# Redesigning a Minibinder Against a Bacterial ABM Domain, One Change at a Time

The target is an ABM domain-containing protein from Bacteria, and the chosen site poses a mixed chemical problem. A helix presents arginines beside a tryptophan and an aspartate, so grease, positive charge and negative charge sit within a few side chains of each other. Nearby lie small alanines, a strand edge with open backbone groups, and a loop rich in proline. A binder must cover the greasy parts without burying charges that lack partners. All structures and outcomes below were computed; none was measured.

Target sequence: MEITNSGTILFRNTMRITDGRLDGFRHAIARAVAFAQENGPQLMVEVFVDEERMLAYSFQLYRDSDSIRTHWRLSDPYIREVMEHCTVQHFEVFGHPDADIVAALKTPDGGSFPFSVSPRLAGFNRFEKPGES

Starting binder, a minibinder of 84 residues: MITLNIIEDEKIKKGVARFVVNDVEIEGDIAIGYAFVFFYEKGEMYGRYTIEIEVDYDEDEEELRESIIREVRRKIKEIVLEEQ

Predicted complex (target, then binder):
């Protein structure tokens, strides 16, 4: 019988790659993903690219809100490098992030930056959880 | 640890900077924490920064809050000048 996976939070980050910056973007993403794989708290990081539209989609699965804060502190240089080659067009959060995470990412008053939070309805994953205890 | 949950939006030449400081740790006479800073223009986010901040501790929470906000604004100005 599966135990509920009640604390995980999924991010979808849609990035617009700056014209002429595709190769730089690929390099920066590769370095950021490698760093996250070695040192980061994420349970999953997947980055996909649509070169025709110059869009990229990053999916990141976190164990909890503390993991998100850790990523933001730990990966700052790599995030800065990625941002040299793109802008963020859209943030989507799925799950139950702490209020401070939502407040940090929420669209500034009077702005139009697309941001949303969608609570969990149902789901599972087959990832092992060896560090769960 | 002191929870402040500071959220401010700052008009700048290129759009808006939002910064967030949630908690600070007190170490002797100083308060240390992190500010998460996001830069927006025309509906897109063009920059993200995590900044370590350090200010003199003040038992008056409103004074501490104001000191933190001033320090973050100072660092945001440095980022803006350096990038542009």
């Amino acid at each position: 019988m599966e135990i509920t996976n009640s604390g995980t939070i999924l991010f979808r980050n849609t990035m617009r790659i700056t014209d002429g910056r595709l190769d730089g973007f690929r390099h920066a993403i590769a370095r950021a993903v490698a760093f996250a794989q070695e040192n980061g708290p994420q349970l999953m990081v997947e980055v996909f690219v649509d070169e025709e539209r110059m869009l990229a989609y990053s999916f990141q699965l976190y164990r909890d809100s503390d993991s998100i804060r850790t990523h933001w502190r730990l990966s700052d240089p790599y995030i800065r490098e990625v941002m040299e080659h793109c802008t963020v067009q859209h943030f989507e959060v799925f799950g139950h992030p702490d209020a401070d995470i939502v407040a940090a990412l929420k669209t500034p008053d009077g702005g139009s930056f697309p941001f949303s939070v969608s609570p969990r309805l149902a789901g599972f994953n087959r990832f092992e959880k060896p560090g769960e205890s | 640890m002191i929870t402040l949950n500071i959220i401010e939006d700052e008009k700048i030449k290129k759009g808006v900077a939002r910064f967030v400081v949630n908690d600070v740790e007190i170490e002797g006479d100083i308060a240390i924490g992190y500010a998460f800073v996001f830069f927006y223009e025309k509906g897109e986010m063009y920059g993200r920064y995590t900044i370590e901040i350090e200010v003199d501790y003040d038992e008056d929470e409103e004074e501490l809050r104001e000191s933190i906000i001033r320090e973050v604004r100072r660092k945001i100005k440095e980022i803006v000048l350096e990038e542009q």

In the starting model, binder strands 4 and 5 did much of the work. Phe36 and Phe38 lay against the target's Trp72, Met45 paired backbone to backbone with the target's Val88, and Glu44 formed a salt bridge with the target's Arg16. Each mutant below was compared with the incumbent, the best design up to that point.

## 1. Asn22 to His with Tyr49 to Arg

This mutant combined a loop change, Asn22 to His, with a strand 5 change, Tyr49 to Arg. Predicted binding was improved, and the pair became the incumbent. Asn22 had touched the target's Asp100; His22 reached Arg69 as well. Tyr49 had rested on the target's Arg80, whereas Arg49 formed a salt bridge with Asp76 while lying close to the like-charged Arg80. The new charge pairing may have helped, but the two changes came together and the credit cannot be divided.

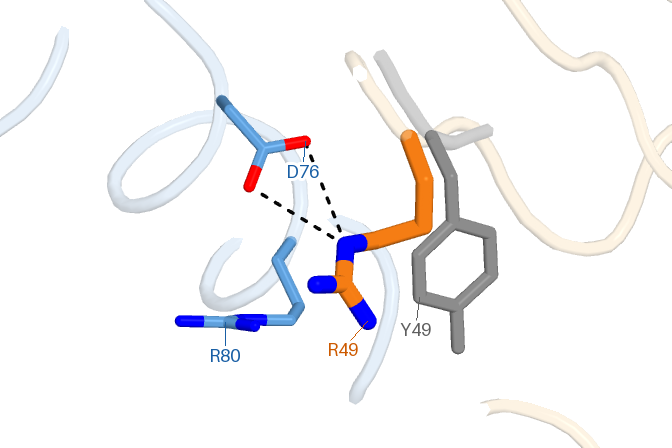
Close-up of the Tyr49 to Arg change with target residues Asp76 and Arg80; the old side chain is gray, the new one orange and the target blue. Each close-up shows one of several predicted models, with close polar atoms joined by dashes; only those that persist from model to model count as bonds in the text.

## 2. Arg48 to Gln

The next change, also in strand 5, replaced Arg48 with Gln. It outperformed the incumbent in silico and was carried forward. Arg48 had lain against the target's Trp72 and Ile79; Gln48 kept only the Ile79 contact. Fewer contacts do not explain a gain by themselves. One possible reason is that glutamine stays polar without placing a full positive charge beside greasy neighbors.

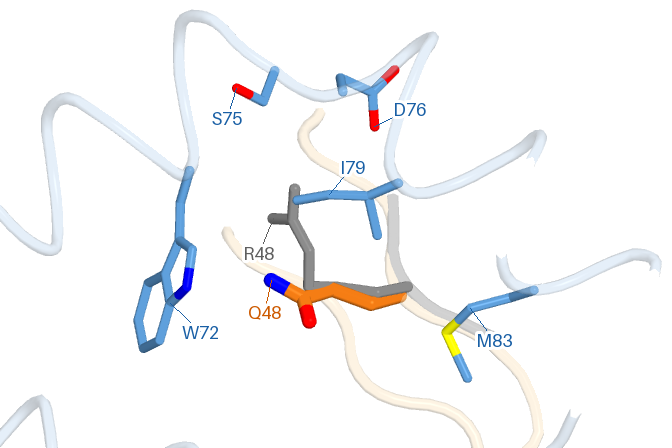
Close-up of the Arg48 to Gln change with target residues Trp72, Ser75, Asp76, Ile79 and Met83.

## 3. Val16 to Trp with Met45 to Trp

Two tryptophans were introduced here, one at Val16 in strand 2 and one at Met45 in strand 5. The mutant underperformed in silico, so the incumbent stayed. Residue 16 made only slight contact with the target's Pro108 before and after. Trp45 kept the backbone pairing with Val88 and spread over more of the target, adding Met83, Phe91 and Leu105 to Val88 and Phe113. The added contact did not pay off, perhaps because so large a side chain strained its surroundings, though either tryptophan could be responsible.

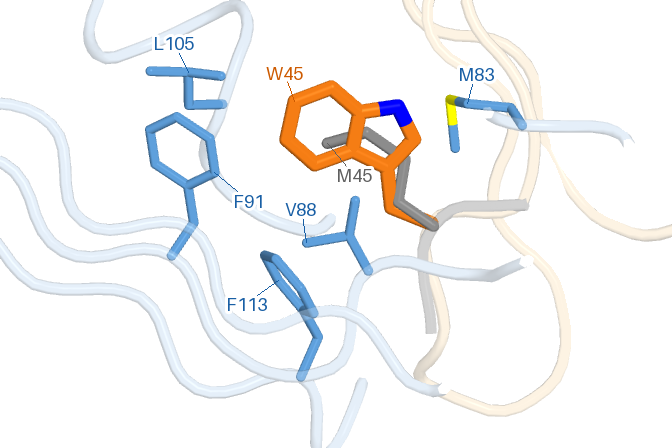
Close-up of the Met45 to Trp change with target residues Met83, Val88, Phe91, Leu105 and Phe113.

## 4. Phe36 to Met

Phe36, in strand 4, was changed to Met. Predicted binding was reduced, and the incumbent was kept. Phe36 had covered the target's Arg69, Trp72 and Arg73, while Met36 held on to Trp72 alone. Methionine is greasy too, so the loss may reflect the missing aromatic ring, which can interact well with both tryptophan and arginine.

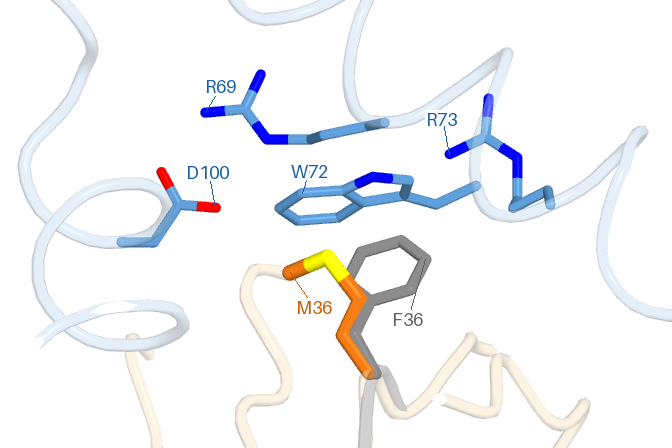
Close-up of the Phe36 to Met change with target residues Arg69, Trp72, Arg73 and Asp100.

## 5. Ile7 to Leu

In strand 1, Ile7 became Leu. Predicted binding was essentially unchanged, and the incumbent stayed in place. Both side chains rested on the target's Ala103. They are greasy and equal in size, differing only in where they branch, which probably accounts for the even result.

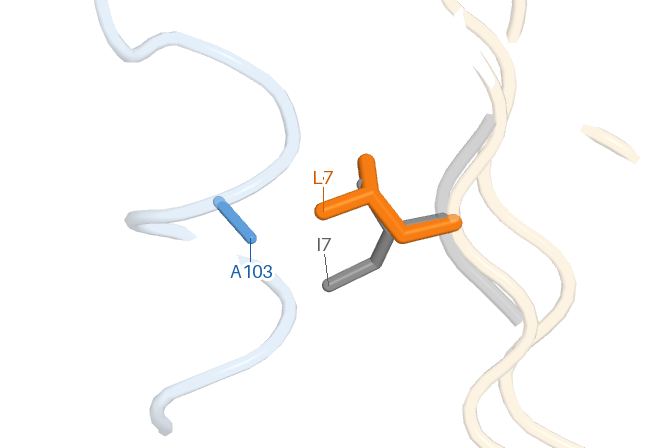
Close-up of the Ile7 to Leu change with target residue Ala103.

## 6. Arg18 to Val with His22 to Asn

This mutant changed Arg18 in strand 2 to Val and returned His22 in the loop to Asn. The pair was predicted to be roughly neutral and was not adopted. The side chain of Arg18 had hydrogen-bonded to the target's backbone at Ala103 and Lys106; Val18 gave that up and touched Pro108 instead. Asn22 kept contact with Asp100 but lost Arg69. A greasy contact with proline may have offset the lost hydrogen bonds, though a joint test cannot rule out two effects that cancelled.

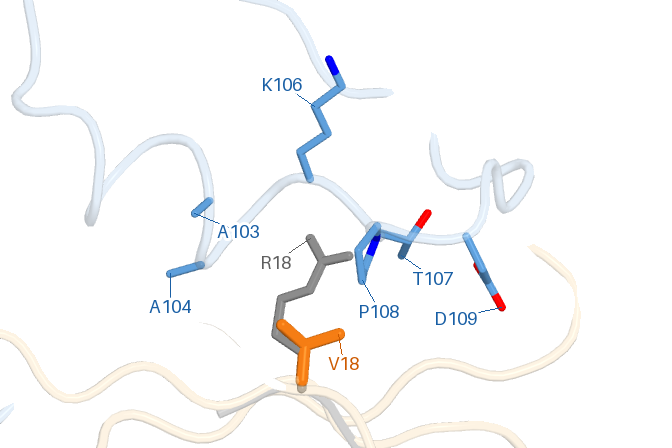
Close-up of the Arg18 to Val change with target residues Ala103, Ala104, Lys106, Thr107, Pro108 and Asp109.

## 7. Phe36 to Asp

Position 36 was changed again, this time from Phe to Asp. The predicted effect was strongly negative, and the incumbent remained. The model no longer placed the binder reliably on the target, so no new contacts can be described. The arginines at 69 and 73 might seem to invite an acid, but aspartate is short and charged and cannot replace the greasy, aromatic cover that Phe36 gave Trp72. That is the likeliest reading of the collapse.

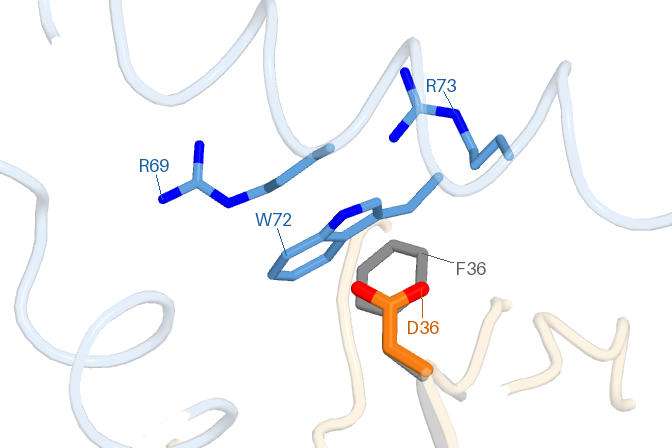
The Phe36 to Asp variant laid onto the earlier design's pose, with target residues Arg69, Trp72 and Arg73.

## 8. Gln48 to Ile

Gln48 in strand 5 was changed to Ile. This was predicted to destabilize the complex severely, and the change was dropped. Ile48 still touched the target's Ile79 and also gained Phe91, so the contact pattern alone would have suggested a better fit. The loss of glutamine's polar group is a plausible cause, but the contacts do not show it.

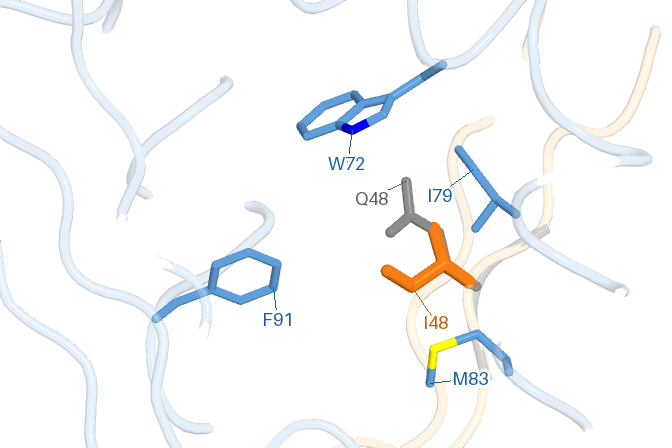
Close-up of the Gln48 to Ile change with target residues Trp72, Ile79, Met83 and Phe91.

## 9. Gln48 to Tyr

The same glutamine was next replaced by Tyr. Predicted binding fell sharply, leaving the incumbent in place. Tyr48 gained a side-chain hydrogen bond to the backbone of the target's Trp72 and touched Asp76 as well as Ile79. Elsewhere, Phe36 lost Arg69, Phe38 lost Ala104, and Tyr40 lost its hydrogen bond to the backbone of Ala104. The bulky ring may have won its own contacts at the expense of its neighbors'.

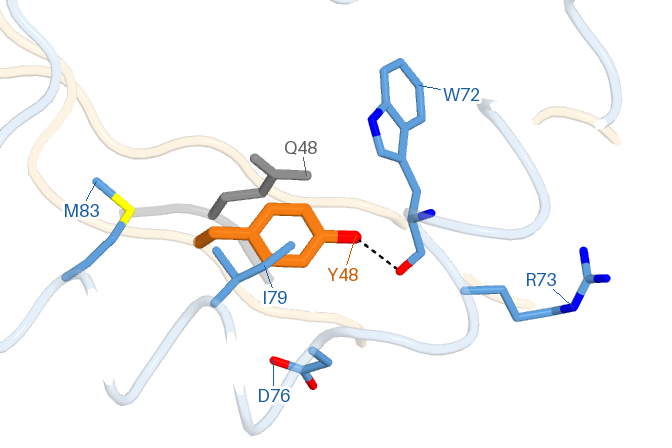
Close-up of the Gln48 to Tyr change with target residues Trp72, Arg73, Asp76, Ile79 and Met83.

## 10. Glu44 to Asn

At the start of strand 5, Glu44 was changed to Asn. Predicted binding was about the same, and the incumbent was retained. Glu44 had formed a salt bridge with the target's Arg16 and a hydrogen bond with Thr87. Asn44 had neither, only light contact with Thr87, Val88, Gln89 and Phe113. Perhaps the salt bridge was worth little overall because pairing charges first means stripping water from them.

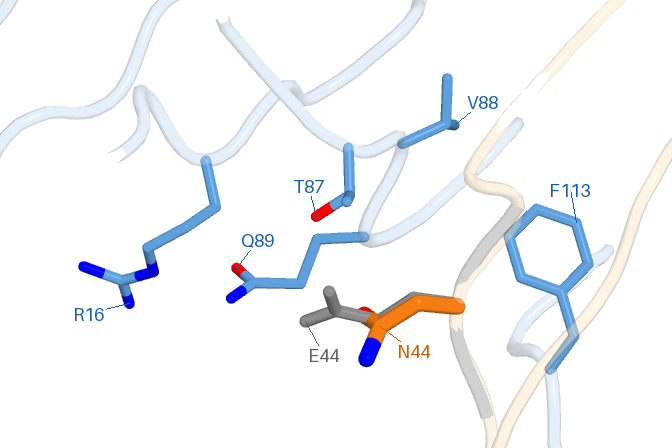
Close-up of the Glu44 to Asn change with target residues Arg16, Thr87, Val88, Gln89 and Phe113.

## 11. Tyr40 to His

Tyr40, in strand 4, became His. The change was predicted to be beneficial, and this mutant became the incumbent. Tyr40 had hydrogen-bonded through its side chain to the target's backbone at Ala104 and Leu105 while resting on Pro108 and Phe113. His40 kept the proline and phenylalanine contacts but lost the hydrogen bonds. Binder Asp9 also came close to the like-charged Asp109 of the target. None of this accounts for the gain, which the contacts leave unexplained.

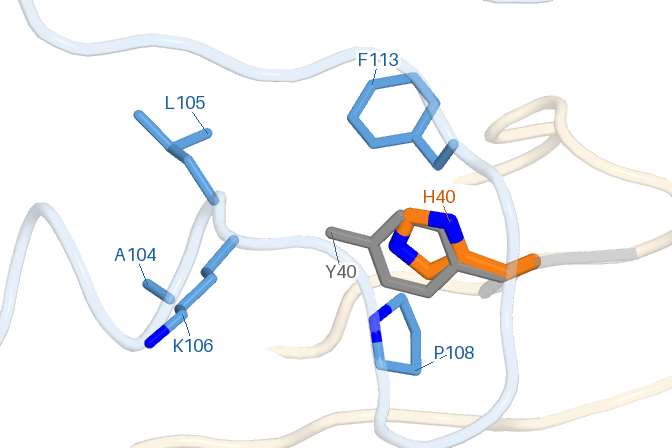
Close-up of the Tyr40 to His change with target residues Ala104, Leu105, Lys106, Pro108 and Phe113.

## 12. Thr50 to Ser

In strand 5, Thr50 was changed to Ser. The outcome was predicted to be near neutral, and the incumbent stood. Ser50 lost the side-chain hydrogen bond to the backbone of the target's Trp72, along with contact on that residue. It kept the hydrogen bond from its own backbone to Asp76. That surviving bond, which does not depend on the side chain, may be why so little changed.

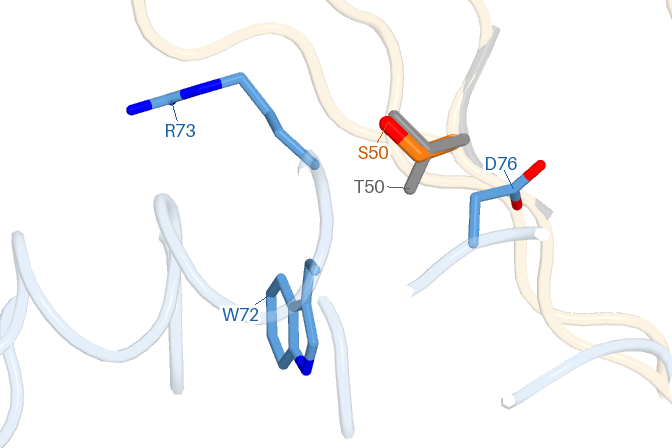
Close-up of the Thr50 to Ser change with target residues Trp72, Arg73 and Asp76.

## 13. Gly43 to Phe

Gly43, in the loop before strand 5, was changed to Phe. No clear difference in predicted binding followed, and the change was not kept. Glycine had only grazed the target at Gln89, Ser112, Phe113 and Pro114, while Phe43 settled against Ser112. A large greasy ring gains little from a small polar serine, which may explain the flat result.

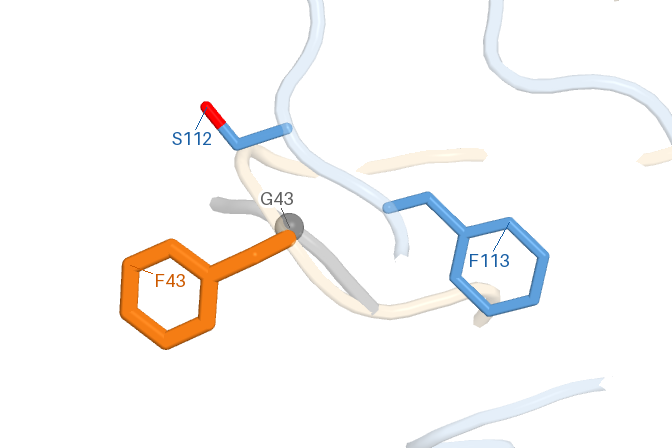
Close-up of the Gly43 to Phe change with target residues Ser112 and Phe113.

## 14. Met45 to Ile with Gly47 to Ala

Two strand 5 residues changed together: Met45 to Ile and Gly47 to Ala. Predicted binding held about level, and the incumbent was kept. Ile45 preserved the backbone pairing with the target's Val88 and the contacts with Val88 and Phe113. Residue 47 stayed at the fringe of Met83. The salt bridge between binder Arg49 and target Asp76 disappeared from the model, without a clear penalty. Swapping one mid-sized greasy side chain for another probably altered little at 45.

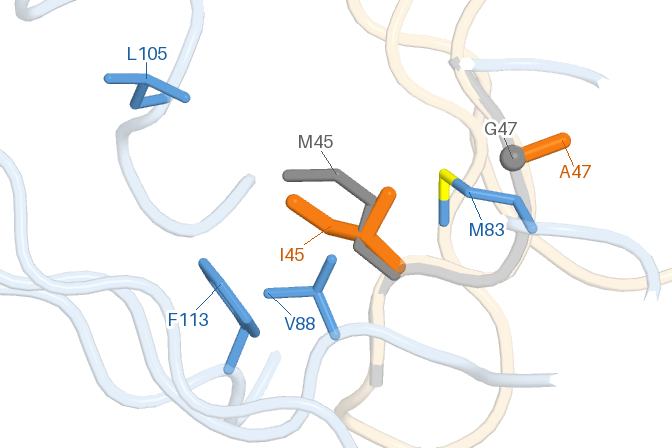
Close-up of the Met45 to Ile and Gly47 to Ala changes with target residues Met83, Val88, Leu105 and Phe113.

## 15. Glu44 to Trp with Gln48 to Phe

This mutant placed aromatic residues at two strand 5 positions, Glu44 to Trp and Gln48 to Phe. It was predicted to be deleterious, and the incumbent remained. Trp44 lost the salt bridge with Arg16 and the contacts with Thr87, touching Gln89 instead. Phe48 reached Trp72 as well as Ile79. Arg49 also lost its salt bridge with Asp76, and Thr50 its contact with Trp72. Added bulk may have disturbed the strand, but the two changes cannot be separated.

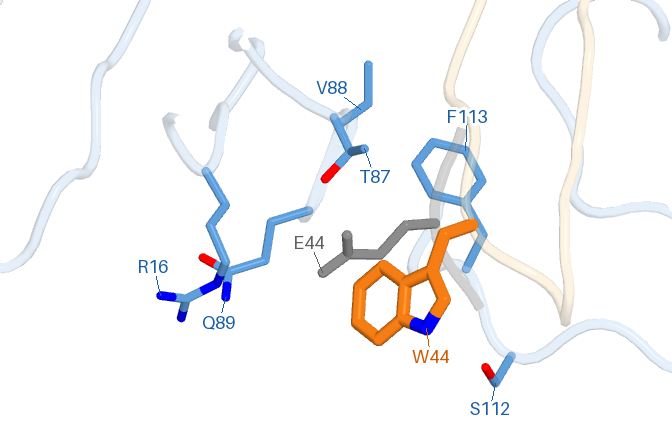
Close-up of the Glu44 to Trp change with target residues Arg16, Thr87, Val88, Gln89, Ser112 and Phe113.

## 16. Gly47 to Ala

Gly47 to Ala was now tried alone. The predicted effect was close to nil, so the incumbent carried on. Both residues only skimmed the target's Met83. The model again lacked the salt bridge between Arg49 and Asp76, and again there was no clear cost. One added methyl group at the fringe is a small change, consistent with the result.

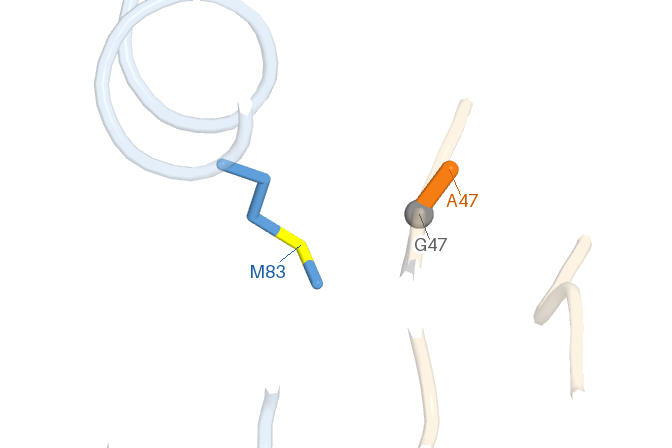
Close-up of the Gly47 to Ala change with target residue Met83.

## 17. His22 to Tyr with Gln48 to Met

Here the loop change His22 to Tyr was joined to Gln48 to Met in strand 5. Predicted binding was greatly reduced, and neither change was kept. Tyr22 left the target's Arg69 and Asp100 for Arg73, where binder Tyr34 lost its own contact. Met48 touched Trp72 and Ile79. The salt bridge from Arg49 to Asp76 was lost too. Tyr22 may have displaced Tyr34, while Met48 removed a polar group; the share of each is unknown.

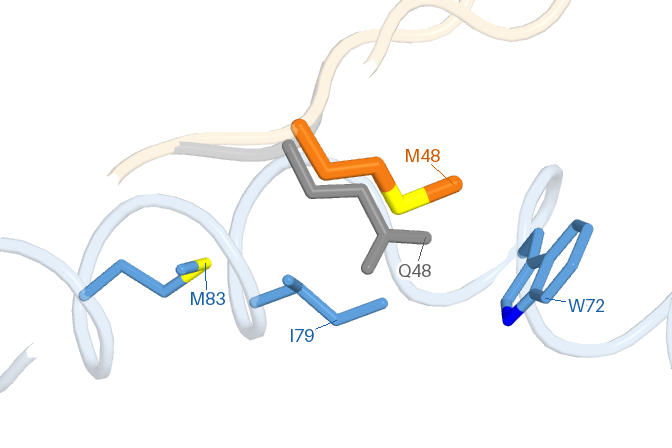
Close-up of the Gln48 to Met change with target residues Trp72, Ile79 and Met83.

## 18. Arg18 to Tyr with Met45 to Tyr

Two tyrosines were introduced, at Arg18 in strand 2 and Met45 in strand 5. The mutant was predicted to destabilize the complex by a wide margin, and the incumbent stayed. Tyr18 gave up the hydrogen bond to the backbone of the target's Ala103 and moved onto Pro108. Tyr45 touched Met83, Val88 and Phe113, but its backbone now bonded to Ser112 instead of pairing with Val88. Phe38 lost Leu105, and His40 lost Pro108. The bulkier side chains may have shifted the strand, though the pair leaves the source open.

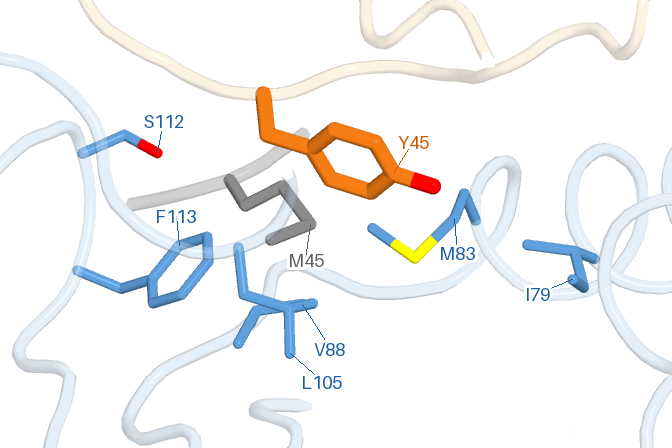
Close-up of the Met45 to Tyr change with target residues Ile79, Met83, Val88, Leu105, Ser112 and Phe113.

## 19. Ile7 to Val

Ile7 was changed once more, to Val. Predicted binding was about the same, and the incumbent was not replaced. Val7 still rested on the target's Ala103. A slightly shorter greasy side chain seems to serve as well against so small a partner.

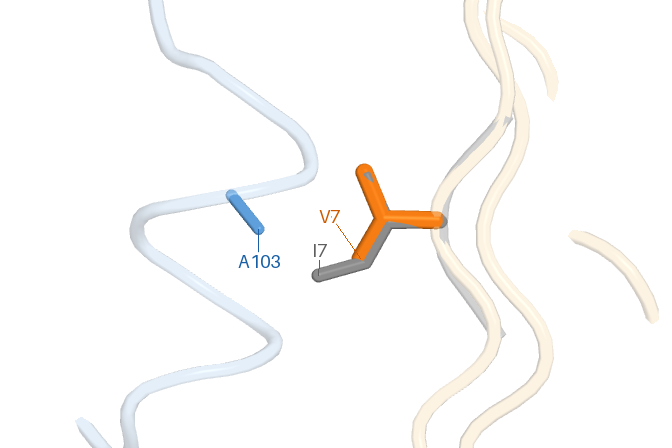
Close-up of the Ile7 to Val change with target residue Ala103.

## The best design and what the site favors

The best design overall was the mutant from section 11, carrying His22, His40, Gln48 and Arg49. Its predicted binding was far better than that of the starting binder.

Final binder sequence: MITLNIIEDEKIKKGVARFVVHDVEIEGDIAIGYAFVFFHEKGEMYGQRTIEIEVDYDEDEEELRESIIREVRRKIKEIVLEEQ

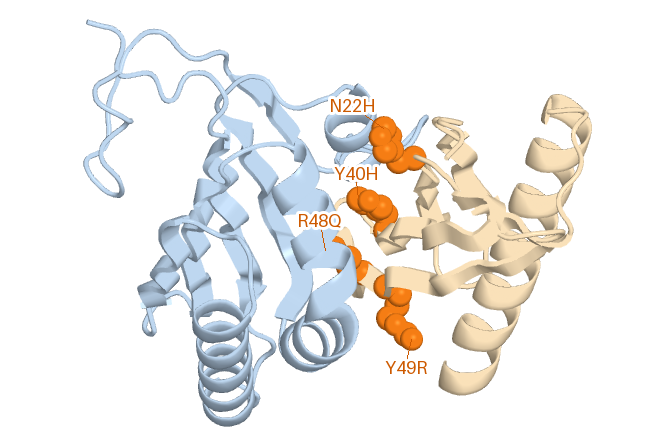
The whole final complex, with the target pale blue, the binder pale orange and the side chains that differ from the start shown as orange spheres.

The predictions favor an aromatic residue at binder position 36, over the target's Trp72 and its flanking arginines. Methionine was worse there and aspartate far worse, making this the clearest anchor tested. Position 48, beside Ile79, favors glutamine. Arginine was weaker, isoleucine and tyrosine were far worse, and phenylalanine and methionine appeared only in losing pairs. More contact at this position did not mean a better prediction.

At position 40, against Pro108 and Phe113, histidine was favored over tyrosine, for reasons the contacts do not reveal. His22 and Arg49 improved the prediction together, so their separate worth is open. The salt bridge from Arg49 to Asp76 vanished in some mutants that scored level, so it should not be treated as essential.

Position 45 wants a mid-sized greasy side chain that preserves the backbone pairing with Val88. Methionine served, and isoleucine held level alongside Ala47; tryptophan and tyrosine appeared only in losing pairs. Position 7, on Ala103, accepted isoleucine, leucine or valine. Positions 43, 44, 47 and 50 each tolerated the single change tried there, so the salt bridge from Glu44 to Arg16 also looks dispensable.

The predictions therefore favor keeping the aromatic anchor over Trp72, an uncharged polar side chain beside Ile79, and modest greasy contacts elsewhere. They advise against an acid at the anchor and a greasy or bulky replacement at position 48, and suggest caution with large aromatics at position 45.